Mutating a nanobody against a Paraburkholderia glutamyl-tRNA amidotransferase

The target is a Paraburkholderia glutamyl-tRNA amidotransferase, or possibly one domain of it: MTDSRSRSASTMRRDQRYQPHTTDSYRSPARVQGGTGCRECGAVYENGRWTWSANAEHTSQLVCPACRRILEHAPAGELWLESGAYLVAHHDEVVSLLRHESANEEKRHALERLMNIEEEAEGIRVTTTGPHTLRRLSEALVRAHHGHLSIEYRDGEGVLRARWSRQ

The starting nanobody is: QVQLQESGGGLVQAGGSLRLSCAASGNISRLYYMGWYRQAPGKEREFVAAIDSKGNAAYADSVKGRFTISRDNAKNTVYLQMNSLKPEDTAVYYCASRSSRYWGQGTQVTVSS

Folding the sequences together gives this model.
Amino acid sequence: MTDSRSRSASTMRRDQRYQPHTTDSYRSPARVQGGTGCRECGAVYENGRWTWSANAEHTSQLVCPACRRILEHAPAGELWLESGAYLVAHHDEVVSLLRHESANEEKRHALERLMNIEEEAEGIRVTTTGPHTLRRLSEALVRAHHGHLSIEYRDGEGVLRARWSRQ
Amino acid sequence: QVQLQESGGGLVQAGGSLRLSCAASGNISRLYYMGWYRQAPGKEREFVAAIDSKGNAAYADSVKGRFTISRDNAKNTVYLQMNSLKPEDTAVYYCASRSSRYWGQGTQVTVSS
Repeated sequence: MTDSRSRSASTMRRDQRYQPHTTDSYRSPARVQGGTGCRECGAVYENGRWTWSANAEHTSQLVCPACRRILEHAPAGELWLESGAYLVAHHDEVVSLLRHESANEEKRHALERLMNIEEEAEGIRVTTTGPHTLRRLSEALVRAHHGHLSIEYRDGEGVLRARWSRQ
Repeated sequence: QVQLQESGGGLVQAGGSLRLSCAASGNISRLYYMGWYRQAPGKEREFVAAIDSKGNAAYADSVKGRFTISRDNAKNTVYLQMNSLKPEDTAVYYCASRSSRYWGQGTQVTVSS
């Protein structure tokens, strides 16, 4: 767990989601001036959305919603791959698929990114900055490797959760 | 900071056996998926076998039935038992952490006819 942060009143990490002082900051657009750039990743706010405009000039700078989630360890999506014989046999293919699909999604939507692929004793945890990437990864996984997928969204958590397994 | 050290390679006659070991040290708490790969001269590195922390194992078709991967979590060591060795098994064998990209330096296995 590592991060780098912009300056504001600081908070603590872990499982609880950041709520009291910026309640919809990850979902709700702040008033952001067109041409504003993200000092962490270089995405630019244009025409009501964040994009990868290579030639845009930055009239001001802040930290975009995706980078804020990364810095604060606050994913919007979590995909759990259950450990088992299939995953052992196809581990590299599965991880490569997830990285490839998330990179494609990030090109299309600057705020939709892969955060981590982390091995654990009982499986692999995959986190994303947006729920759309989580859905795309889950769909790609099932199309390429089949298996059983369940998706759950709990109101109040702000995290889309999926579980995948194949024997 | 994980170090993987292979041992157990050597020269063996066709039909013989060898047991490779891969000892892990350093910050090893996250070595859940381990594997053996091999590379013959002039060839690409290829998958041989893998094992997860629960003991589920997978093998390349070319070694099924002859090779067995195992691990001893108390010793932080992964083993590759190689039986019925063939000249085409001649290669440098590498131990690796599959998702963390840690690799050992390799151990030579040479199978003579």

The site combines a helical stretch of the target, A85 to D92, with the neighbouring loop residues S83 and G84 and an acidic strand-loop-strand segment running from E119 to I124. The nanobody's CDR1 lies mainly along that segment, CDR2 touches both loops and the helix, and CDR3 reaches the helix and E119. Numbering is sequential along each chain and follows no antibody scheme. All structures and outcomes here come from computation, with nothing measured.

The first candidate changes S to I at position 53 and R to V at position 98, and it underperforms in silico. In the parent sequence, S53 of CDR2 hydrogen-bonds to the backbone of target A121. R98 of CDR3 bonds to the target's V88 backbone, rests against H91 and forms a salt bridge with D92. Neither new side chain can make such polar interactions, which may explain why the candidate has no reliable placement.

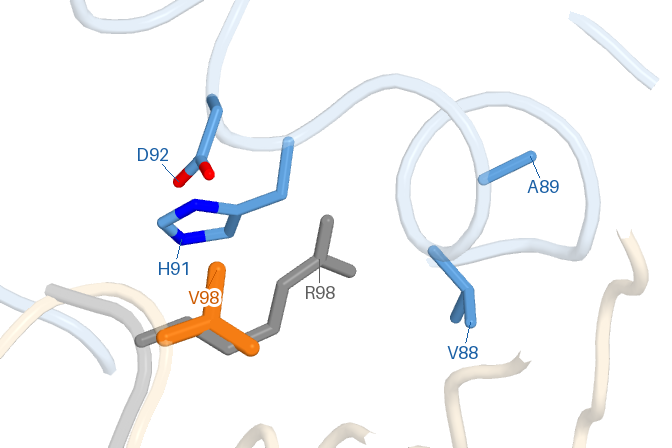
R to V at position 98, with the old side chain gray, the new one orange and target V88, A89, H91 and D92 blue. These views use one predicted model apiece and draw its polar contacts as dashes; only those that persist from model to model count as bonds in the text.

With Y to E at position 32 and S to N at position 53, predicted binding is reduced. Y32 of CDR1 lies across target E119, E120 and A121, where another carboxylate would plausibly be repelled, though the new pose is too uncertain to confirm it.

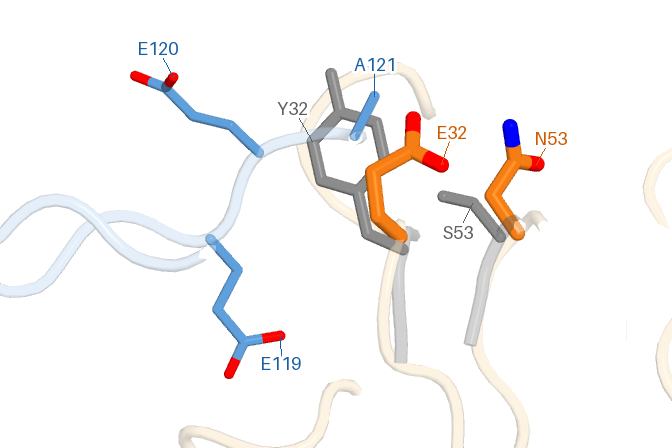
Y to E at position 32 and S to N at position 53, beside target E119, E120 and A121.

Next come Y to F at position 33 and S to A at position 53, and the modelled interface improves. Without its hydroxyl, CDR1 residue 33 loses the bond to target S83, but it keeps H91, E119 and I124, reaches L87 and bonds to E119 through its own backbone. A53 only grazes target A121. A plain phenyl ring may suit this partly hydrophobic patch better. Both mutations enter the parent sequence.

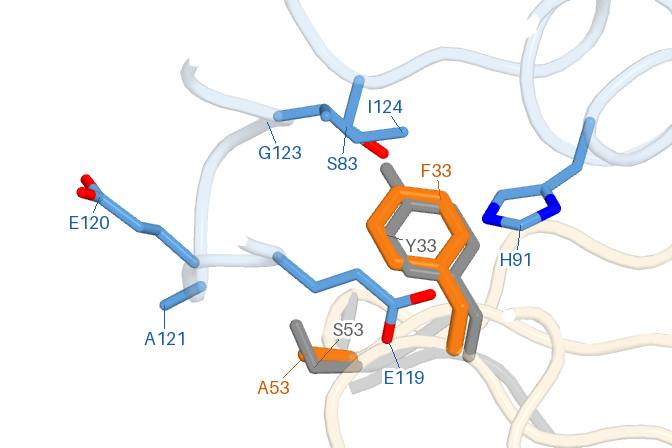
Y to F at position 33 and S to A at position 53, with target S83, H91, E119, A121 and I124.

Changing F to I at position 33 and R to K at position 101 reduces predicted binding. Isoleucine touches target V88 and H91 but gives up L87, E119 and I124, apparently too short to span helix and strand. The binder's Y32 picks up I124, while CDR3 residue 101 makes no lasting contact in either form.

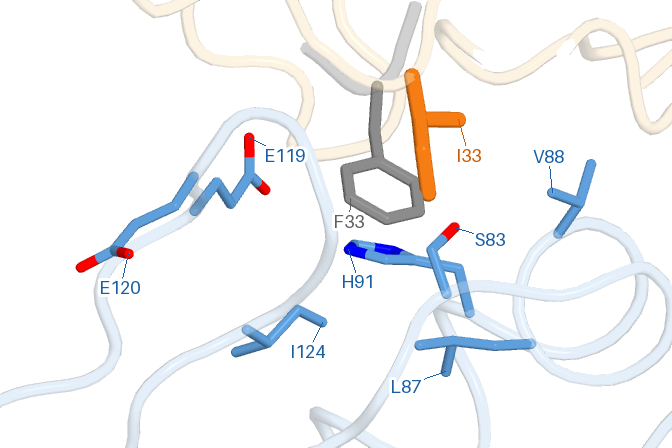
F to I at position 33, among target L87, V88, H91, E119 and I124.

A candidate with F to Y at position 33 and S to N at position 99 underperforms in silico. Tyrosine recovers the bond to target S83 but loses L87, and both mutated residues lose their backbone hydrogen bonds to target E119. Either mutation could be responsible.

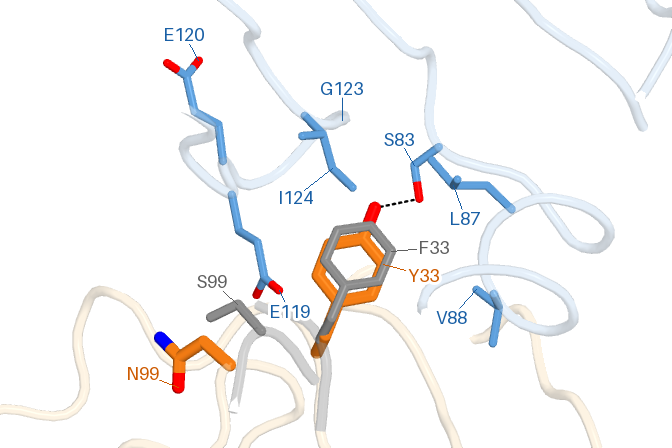
F to Y at position 33 and S to N at position 99, near target S83, L87 and E119.

With R to L at position 30 and K to L at position 54, predicted binding is improved. In CDR1, residue 30 gives up only a glancing contact with target E118. In CDR2, residue 54 trades a salt bridge to target E122 for packing against it. Exposed salt bridges often contribute little, so this may be a fair trade, but the two effects cannot be separated. Both leucines are carried forward.

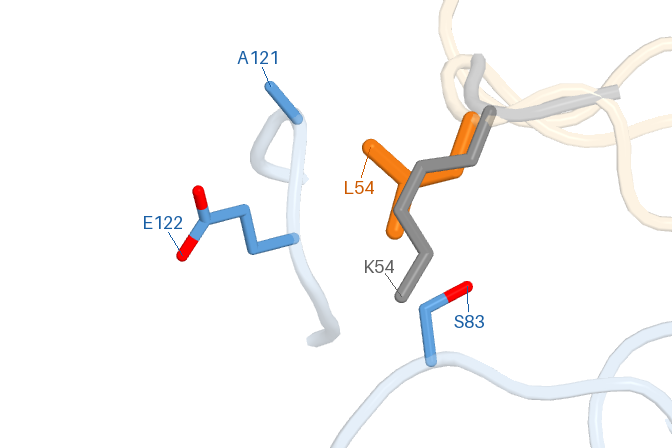
K to L at position 54, beside target S83, A121 and E122.

Mutating Y to P at position 32 and A to T at position 57 leaves predicted binding essentially unchanged. Proline covers target E119, E120 and A121 as tyrosine does, suggesting that the aromatic ring is dispensable. In CDR2, residue 57 still just brushes target V88, which N56 now also contacts. Neither mutation is kept.

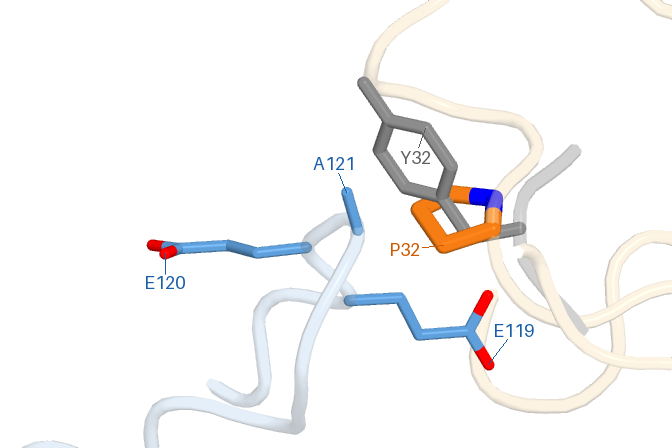
Y to P at position 32, against target E119, E120 and A121.

The next candidate pairs S to G at position 29 with F to I at position 33, and the modelled interface deteriorates sharply. G29 loses a faint contact with target E119, and I33 again retreats to the helix. The binder's Y32 leaves target E120 and gains S83, G123 and I124, while R98 comes off target H91. Removing the ring seems to unsettle its neighbours.

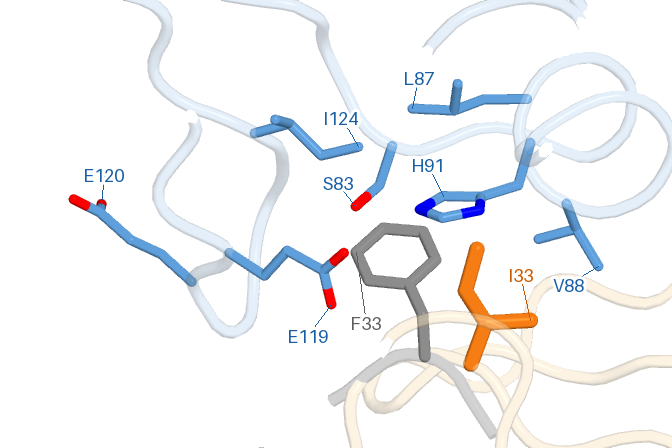
F to I at position 33, with target S83, V88, H91 and I124.

S to R at position 29, together with L to N at position 31, greatly reduces predicted binding. R29 gains a salt bridge to target E118, and residue 31 has no stable target contact before or after. The contacts do not explain this loss.

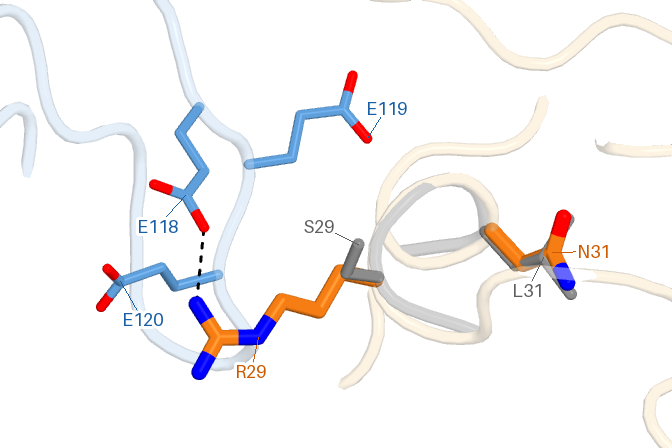
S to R at position 29 and L to N at position 31, near target E118, E119 and E120.

With L to A at position 31 and D to E at position 52, the candidate underperforms badly in silico. D52 of CDR2 hydrogen-bonds to target S83 and sits against V88, a fit that an extra methylene could spoil. L31 might also support the shape of CDR1, but there is no dependable pose to check either idea.

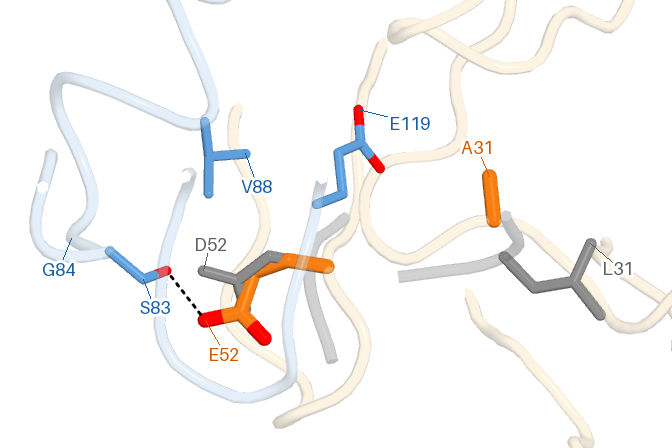
D to E at position 52 and L to A at position 31, with target S83, G84, V88 and E119.

Changing F to H at position 33 and N to Q at position 56 reduces predicted binding. The more polar histidine hydrogen-bonds to target E119 but loses L87 and I124, while Q56 bonds to the backbone of target A85. Elsewhere, L54 leaves target E122, and the binder's R101 approaches the like-charged target R99. The new bonds apparently do not offset these costs.

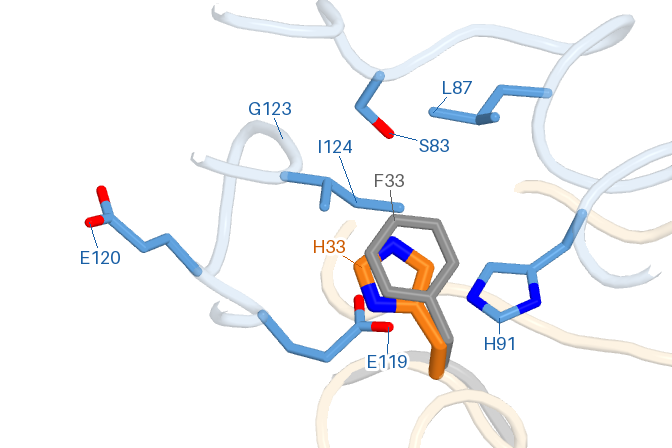
F to H at position 33, among target L87, H91, E119 and I124.

Under F to V at position 33 and R to S at position 98, the modelled interface deteriorates severely. The candidate finds no convincing placement, probably because it lacks both the ring spanning the site and the charge that pairs with target D92.

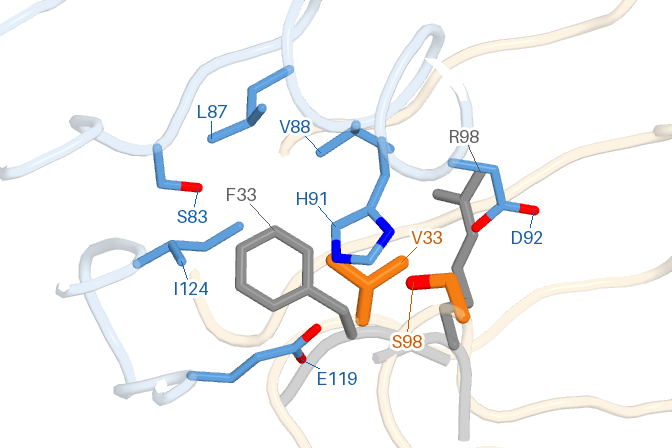
F to V at position 33 and R to S at position 98, with target V88, H91, D92 and I124.

Another candidate combines Y to P at position 32, S to G at position 100 and R to D at position 101, and it outperforms the parent sequence in silico. P32 keeps the packing against target E119, E120 and A121. Residues 100 and 101 still make no steady contact, and S99 loses its hydrogen bond and packing with target E119. The contacts offer no clear explanation, although proline and glycine could alter loop conformation. All three mutations are carried forward.

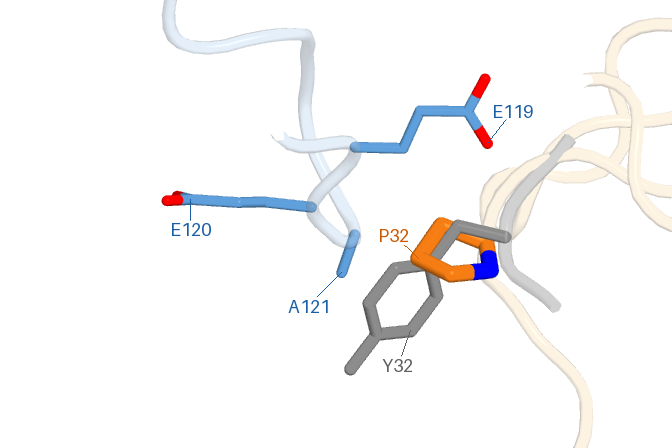
Y to P at position 32, alongside target E119, E120 and A121.

With F to Y at position 33 and N to L at position 56, predicted binding is greatly reduced. Tyrosine again bonds to target S83, this time losing L87 and G123. L56 retains target G84 and A85 and adds V88. The pattern fits a preference for phenylalanine at 33, though leucine may carry its own cost.

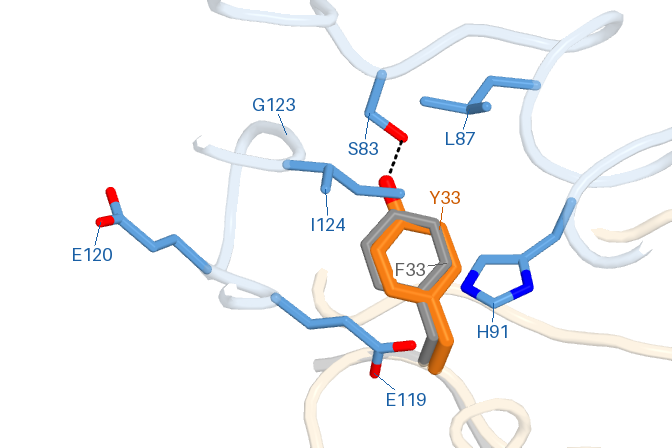
F to Y at position 33, with target S83, L87, H91, G123 and I124.

A candidate carrying I to Y at position 51 and A to F at position 58 underperforms by a wide margin in silico. In the parent's CDR2, I51 skims target V88 and A58 sits against V88 and A89. No trustworthy pose emerges, perhaps because large rings do not fit so near the helix.

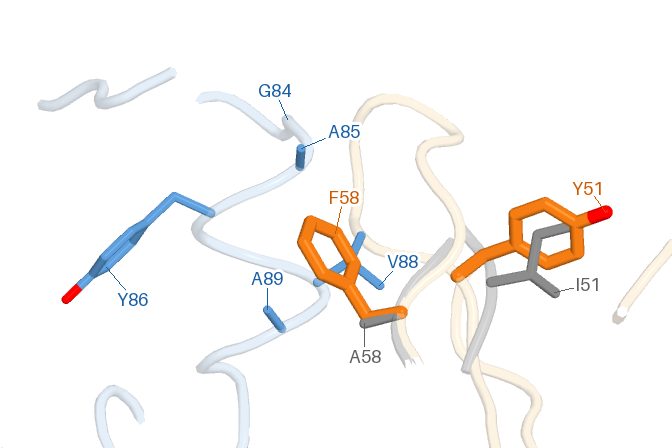
A to F at position 58 and I to Y at position 51, overlaid on the parent's pose near target A85, V88 and A89.

Mutating F to D at position 33 and D to A at position 52 sharply reduces predicted binding. The placement is uncertain, but in the parent's geometry D33 would put a negative charge beside target E119, and A52 could not keep the bond to target S83.

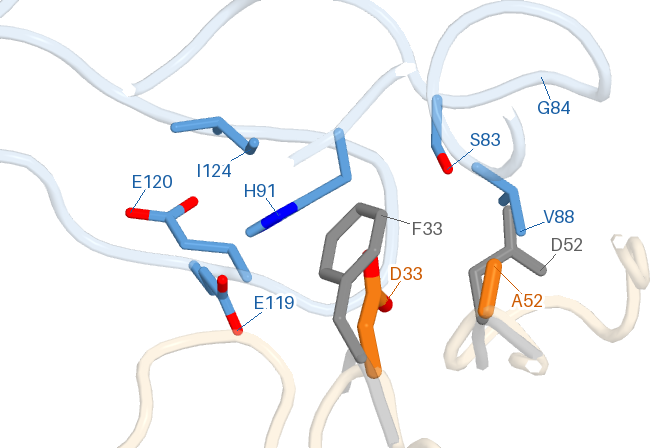
F to D at position 33 and D to A at position 52, overlaid on the parent's pose near target S83, V88 and E119.

With A to M at position 58 and R to G at position 98, the modelled interface deteriorates markedly. Glycine removes the side chain that engages target V88, H91 and D92, and methionine may crowd the helix. Either could account for the lack of a settled pose.

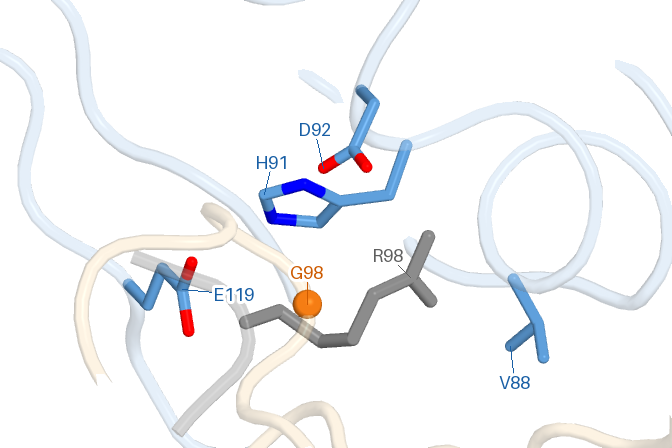
R to G at position 98, with target V88, H91 and D92.

D to I at position 52, paired with S to N at position 99, leaves predicted binding much reduced. The candidate cannot be placed reliably. Since S99 only grazes target H91 and E119 in this parent, losing the bond from D52 to target S83 seems the likelier cause, though asparagine may contribute.

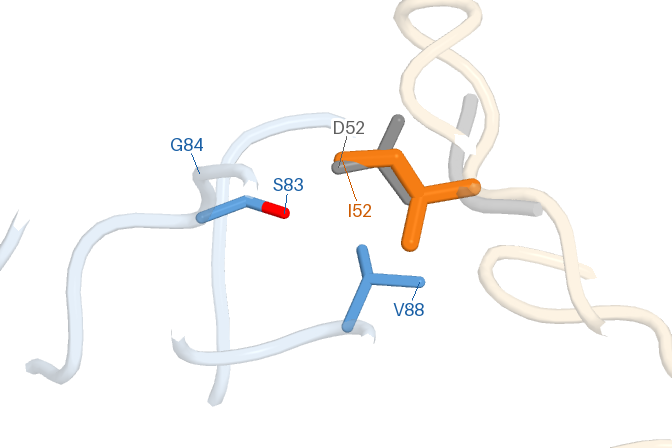
D to I at position 52, overlaid on the parent's pose beside target S83, G84 and V88.

The best design carries L30, P32, F33, A53, L54, G100 and D101. It far outperforms the starting nanobody in silico, and its interface is predicted with moderate confidence.

Its sequence is: QVQLQESGGGLVQAGGSLRLSCAASGNISLLPFMGWYRQAPGKEREFVAAIDALGNAAYADSVKGRFTISRDNAKNTVYLQMNSLKPEDTAVYYCASRSGDYWGQGTQVTVSS

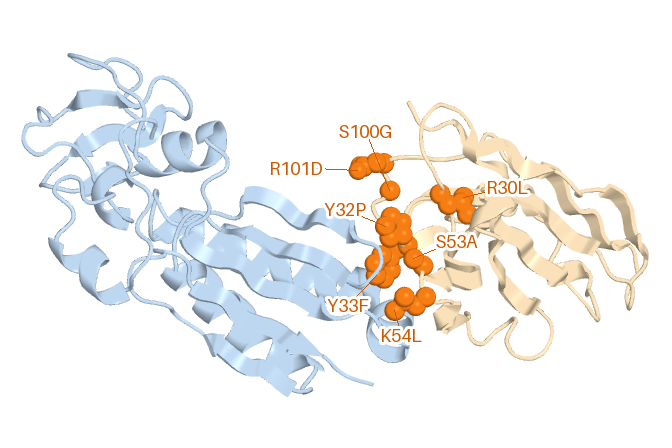
The whole final complex, with the target pale blue, the binder pale orange and the side chains that differ from the start as orange spheres.

The predictions favor a binder built around F33, D52 and R98, although no mutation is tested alone. Position 33 calls for a nonpolar aromatic ring linking target L87 and H91 to E119, G123 and I124. Position 52 suits a short hydrogen-bond acceptor for target S83, and position 98 a long, positive side chain reaching target D92 and the V88 backbone. Around these, simple packing appears sufficient: P32, A53 and L54 along the target's E119 to E122 stretch, N56 against G84 and A85, and a small A58 against V88 and A89.

The predictions disfavor candidates with smaller or more polar residues at 33, an acid at 32, bulk at 51 or 58, or a replacement for L31, D52 or R98. On this target, an added salt bridge or hydrogen bond is no guarantee of better predicted binding, especially when hydrophobic packing is lost along with it.